# Side-chain changes in a minibinder against an Acinetobacter Xaa-Pro dipeptidyl-peptidase-like domain

The target was the Xaa-Pro dipeptidyl-peptidase-like domain-containing protein of the Acinetobacter calcoaceticus/baumannii complex.

Target sequence: MHAYTVEPLYVPCDHEMIAADFYIPKTNNKSAVIIMAHGFAGLRQFKLIQYAQRFAQAGYAVILFDYRYWGGSTGKPREMISINSQLEDWKTIIQYASTCKLIDNRRIVLWGTSLSGGYALSLASELKNIQAIMVQIPYVDPSQNNGQYFPLKIT

Starting binder: MKKYYPVLIDKDGGLSKEEVERLLKIQIEILKEENPGEDFEVYDEKRFKIGNFDVEIVKVVVR

All structures and binding effects were predicted from modelled interfaces; none was measured.

## Leucine 15 to phenylalanine, glutamate 29 to isoleucine, glutamate 34 to methionine

With these three changes, the binder was predicted to bind less tightly than its parent, the starting sequence. Binder Leu15 had rested against target Arg107, Gln131 and Ala132, Glu29 had formed a salt bridge with target Arg54, and Glu34 had only grazed the target. Isoleucine cannot make that bridge, but the variant could not be docked reliably, leaving the cause unresolved.

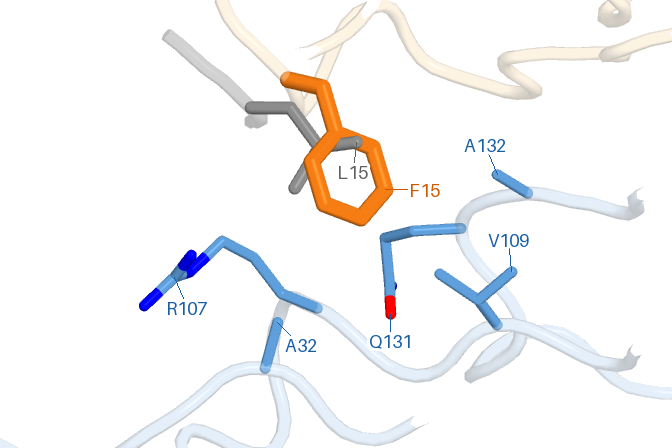
Leucine 15 to phenylalanine near target Arg107, Gln131 and Ala132, with the old side chain gray, the new one orange and target residues blue. In every panel, a dashed line is a polar contact in that particular model; the text goes by what most predictions agree on, which may be fewer bonds.

## Tyrosine 5 to threonine

With tyrosine 5 changed to threonine, predicted binding was maintained. This first-strand position lost its packing against target Ile137 but kept their backbone hydrogen bond, suggesting that the aromatic ring was dispensable. The parent sequence was retained.

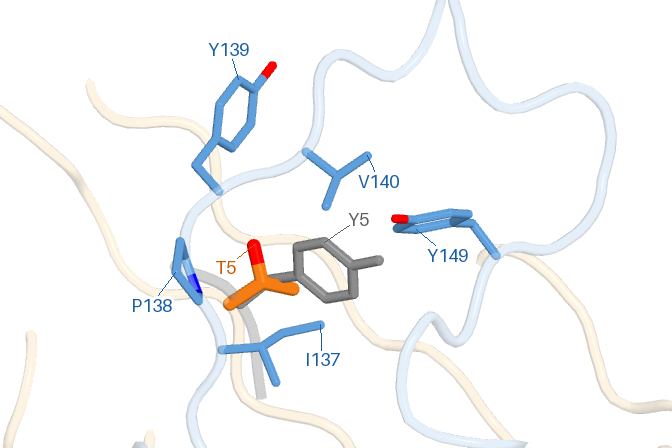
Tyrosine 5 to threonine beside target Ile137 and Tyr139.

## Isoleucine 9 to valine

Changing isoleucine 9 to valine left modelled binding steady. Although the binder shifted, valine, also branched and nonpolar, preserved both the backbone bond and the packing with target Ile133. The change was not kept.

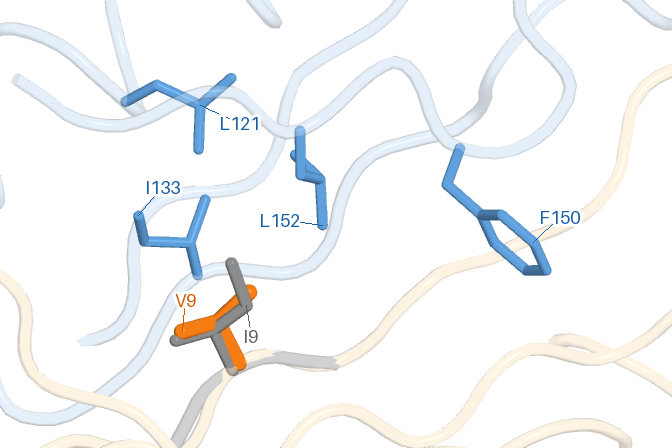
Isoleucine 9 to valine near target Leu121 and Ile133.

## Leucine 8 to methionine

After the change of leucine 8 to methionine, predicted affinity was on a par with the parent sequence, which was retained. Both side chains lay against target Met134, so this strand site apparently accepted either hydrophobic shape.

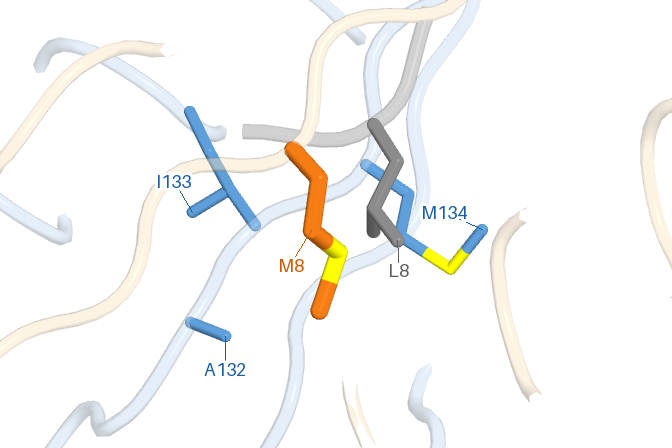
Leucine 8 to methionine beside target Met134.

## Leucine 8 to arginine, leucine 15 to valine, isoleucine 30 to tryptophan

This variant's predicted affinity decreased, and it was set aside. No dependable complex emerged. Arginine may have been unwelcome where Leu8 met nonpolar target Met134, valine may have shortened the reach of loop position 15, or tryptophan may have crowded the spot where helical Ile30 met target Tyr51 and Arg54.

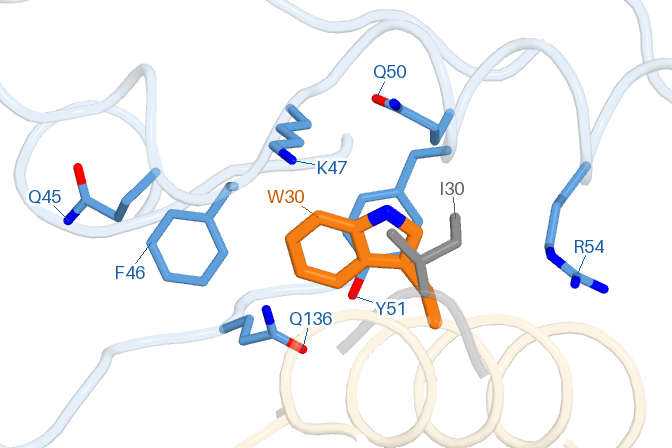
Isoleucine 30 to tryptophan near target Tyr51 and Arg54.

## Leucine 8 to valine, isoleucine 9 to arginine, glutamate 19 to leucine

With these changes, the complex was expected to form less readily, and the parent sequence stayed. Together they shortened the side chain facing target Met134, put a charge beside target Ile133 and removed the salt bridge from helical Glu19 to target Arg107. The binding arrangement was uncertain, and no single change could be blamed.

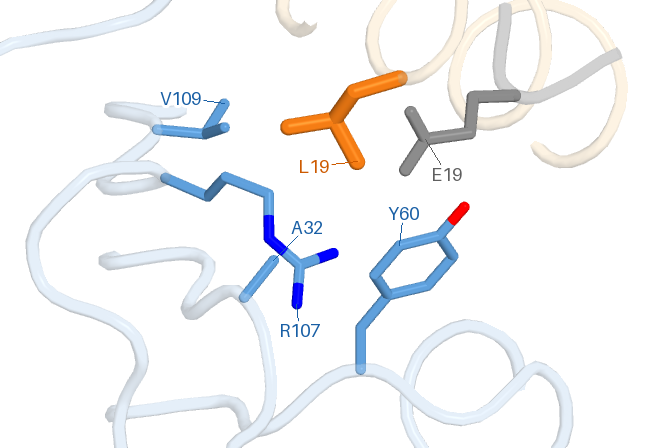
Glutamate 19 to leucine near target Tyr60 and Arg107.

## Valine 7 to serine

With valine 7 changed to serine, the binder appeared in the model to bind more tightly, and this became the parent sequence. Serine kept the backbone bond to target Val135 but gave up packing against target Ile137. The binder repositioned: Glu19 gained a hydrogen bond to target Tyr60 and Ile50 reached target Thr155, while Tyr5 lost its backbone bond to target Ile137. The benefit may have come from this rearrangement.

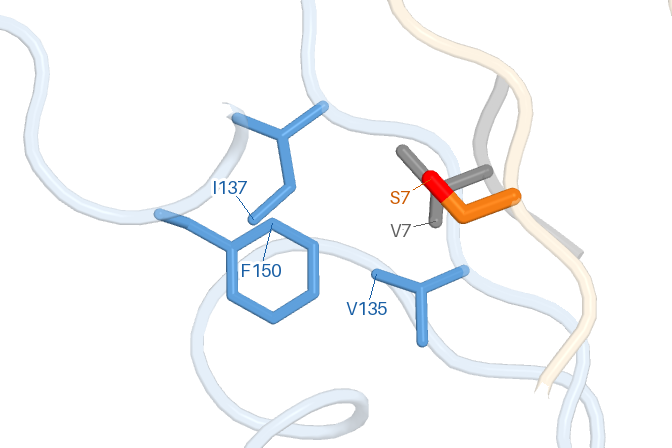
Valine 7 to serine near target Val135 and Ile137.

## Methionine 1 to proline, isoleucine 9 to valine, glutamate 38 to alanine

With these changes applied, predicted binding was greatly reduced, and they were dropped. Met1 had only brushed target Asp141, loop position 38 made no lasting contact, and Val9 still engaged target Ile133. The bond from Glu19 to target Tyr60 disappeared, but the local contacts hardly explained so large a loss.

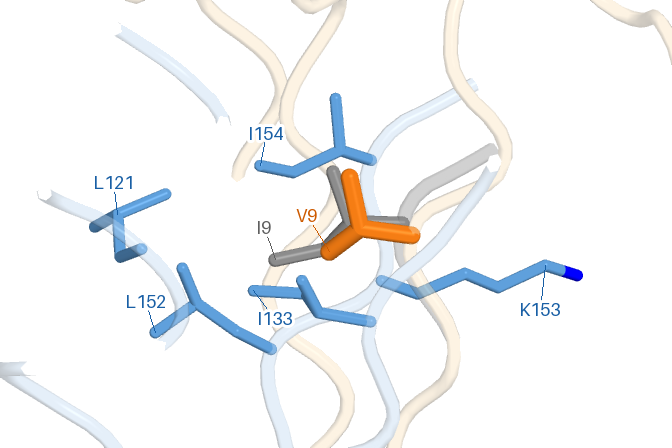
Isoleucine 9 to valine amid target Leu121, Ile133 and Leu152.

## Glutamine 27 to lysine

Changing glutamine 27 to lysine gave much looser predicted binding, so glutamine stayed. This helical residue had packed against target Met134. Lysine also touched target Trp111 and Gln136 and hydrogen-bonded to the backbone of target Val135. The added contacts possibly failed to repay the cost of confining a charge among largely nonpolar neighbours.

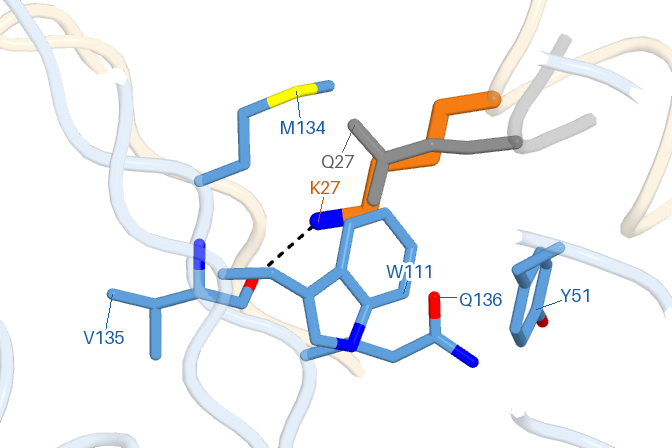
Glutamine 27 to lysine near target Trp111, Met134 and Gln136.

## Lysine 2 to alanine

After the change of lysine 2 to alanine, predicted affinity fell far below that of the parent sequence, which was kept. Lys2 had scarcely reached target Tyr139, and alanine made no consistent contact. The contacts did not account for the size of the effect.

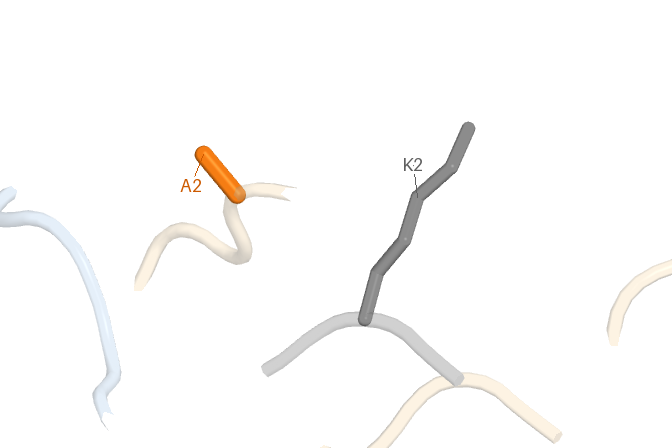
Lysine 2 to alanine, with the old binder laid onto the new pose and no target residue close enough to draw.

## Phenylalanine 53 to glutamine

The predicted affinity of the phenylalanine 53 to glutamine variant decreased, and it was not adopted. This third-strand position was peripheral, skimming target Ala124 before and target Ile154 after. The first strand actually gained contacts, so the interface offered no clear explanation.

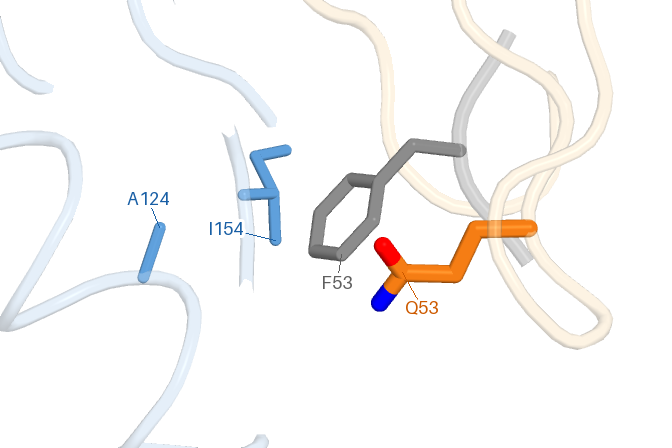
Phenylalanine 53 to glutamine near target Ala124 and Ile154.

## Isoleucine 50 to alanine

With isoleucine 50 changed to alanine, the complex was expected to form more readily, and the variant became the parent sequence. Second-strand Ile50 had leaned on Thr155, the last target residue shown, whereas alanine made no stable contact. That packing was apparently unnecessary, although why trimming the side chain helped was unclear.

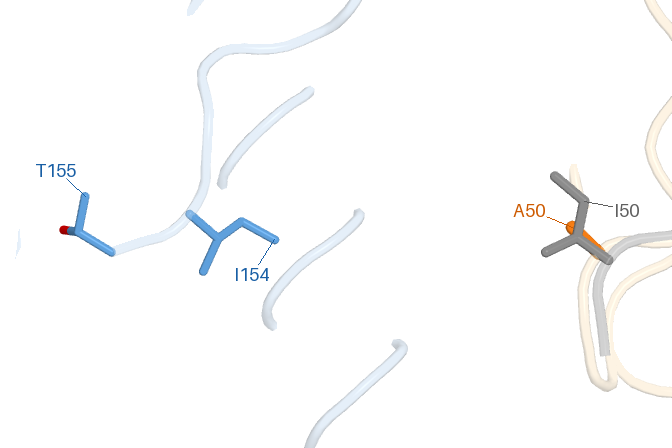
Isoleucine 50 to alanine near target Ile154 and Thr155.

## Tyrosine 5 to leucine, proline 6 to leucine, aspartate 10 to asparagine

With these three first-strand changes, the binder was predicted to bind far more tightly, and all were carried forward. Leu5 kept the packing against target Tyr139 and restored the backbone bond to target Ile137. Leu6 packed against target Gln136, which proline had only grazed, and Asn10 retained the hydrogen bond to target Gln131. Binder Lys3 also gained a salt bridge with target Asp141.

Proline lacks an amide hydrogen and constrains the backbone, so its removal may have let the strand pair more regularly. The individual contributions were not isolated.

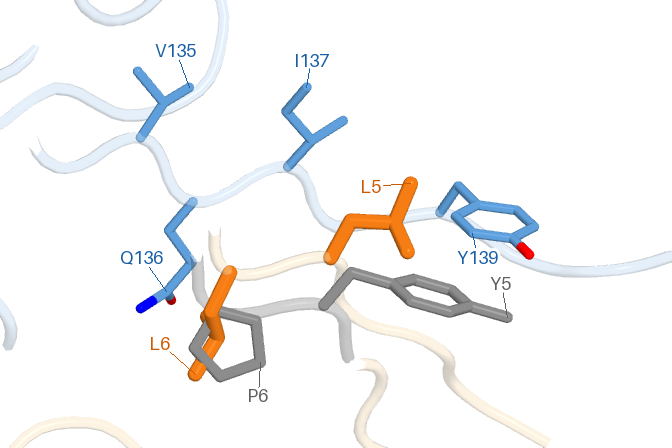
Tyrosine 5 to leucine and proline 6 to leucine along target Gln136, Ile137 and Tyr139.

## Glycine 14 to serine, glutamine 27 to aspartate, glutamate 34 to glutamine

With these changes applied, predicted binding was reduced, and the parent sequence stood. Asp27 preserved glutamine's contacts with target Tyr51 and Trp111, and Gln34 added hydrogen bonds to target Lys47 and Gln50. Ser14 pressed against target Gln131, while binder Asn10, Lys11 and Leu15 each lost a contact with it. Either this loop disturbance or the charge at position 27 could have been responsible.

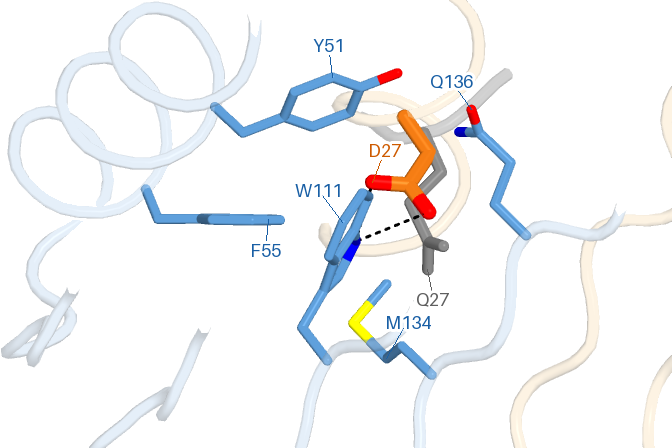
Glutamine 27 to aspartate near target Tyr51 and Trp111.

## Leucine 31 to phenylalanine

Changing leucine 31 to phenylalanine produced much weaker modelled binding, and leucine was kept. Both helical side chains packed against target Gln136. The rigid ring may have fitted poorly, but the contacts did not reveal a cause.

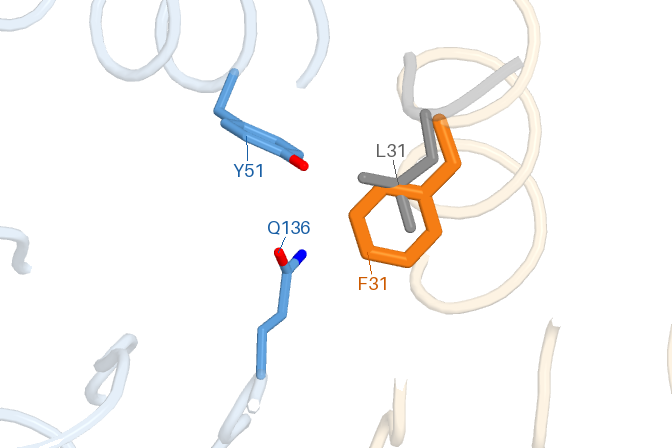
Leucine 31 to phenylalanine near target Tyr51 and Gln136.

## Leucine 15 to methionine

After the change of leucine 15 to methionine, predicted affinity matched the parent sequence, which was retained. Methionine still touched target Gln131 but no longer Ala132. Binder Asn10 lost its hydrogen bond and Lys11 exchanged partners, suggesting that gains and losses around this loop offset each other.

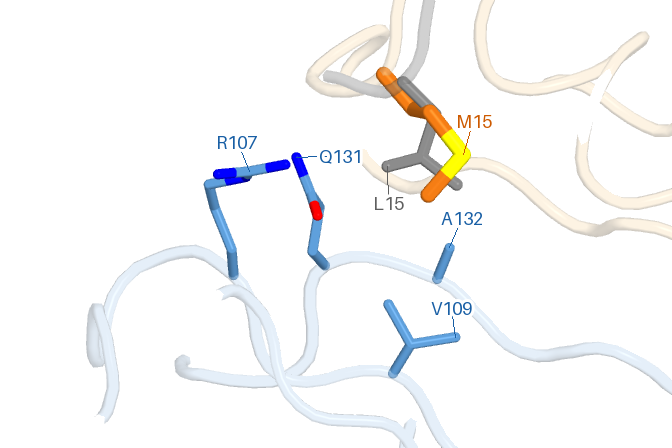
Leucine 15 to methionine near target Gln131 and Ala132.

## Final design and target preferences

The best design carried Leu5, Leu6, Ser7, Asn10 and Ala50. Its interface was modelled with confidence, and its predicted binding far exceeded that of the starting binder.

Final sequence: MKKYLLSLINKDGGLSKEEVERLLKIQIEILKEENPGEDFEVYDEKRFKAGNFDVEIVKVVVR

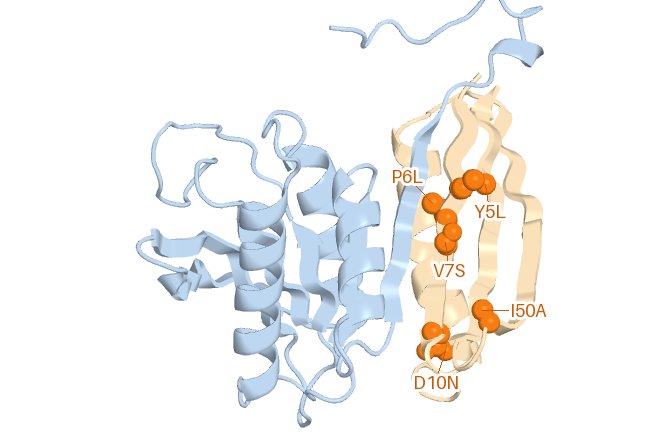
The final complex, with the target pale blue, the binder pale orange and side chains differing from the start as orange spheres.

The predictions favored a binder strand paired along target Gln131 to Tyr139, with backbone bonds from positions 3, 5, 7, 9 and 11. They favored leucines at 5 and 6 together with asparagine at 10, serine at 7, and medium nonpolar side chains at 8 and 9 against target Met134 and Ile133. Leucine or methionine suited loop position 15, and alanine was preferred to isoleucine at 50.

On the helix, the favored design packed aliphatic residues at 23, 26 and 30 against target Tyr51, Arg54, Phe55 and Tyr60. Neutral Gln27 bonded to target Trp111, and Glu19 and Glu33 paired with target Arg107 and Arg54. The predictions argued against lysine at 27, phenylalanine at 31, alanine at 2 and glutamine at 53. Charges at 8 and 9 and aspartate at 27 were also suspect, although they were tested only in combinations.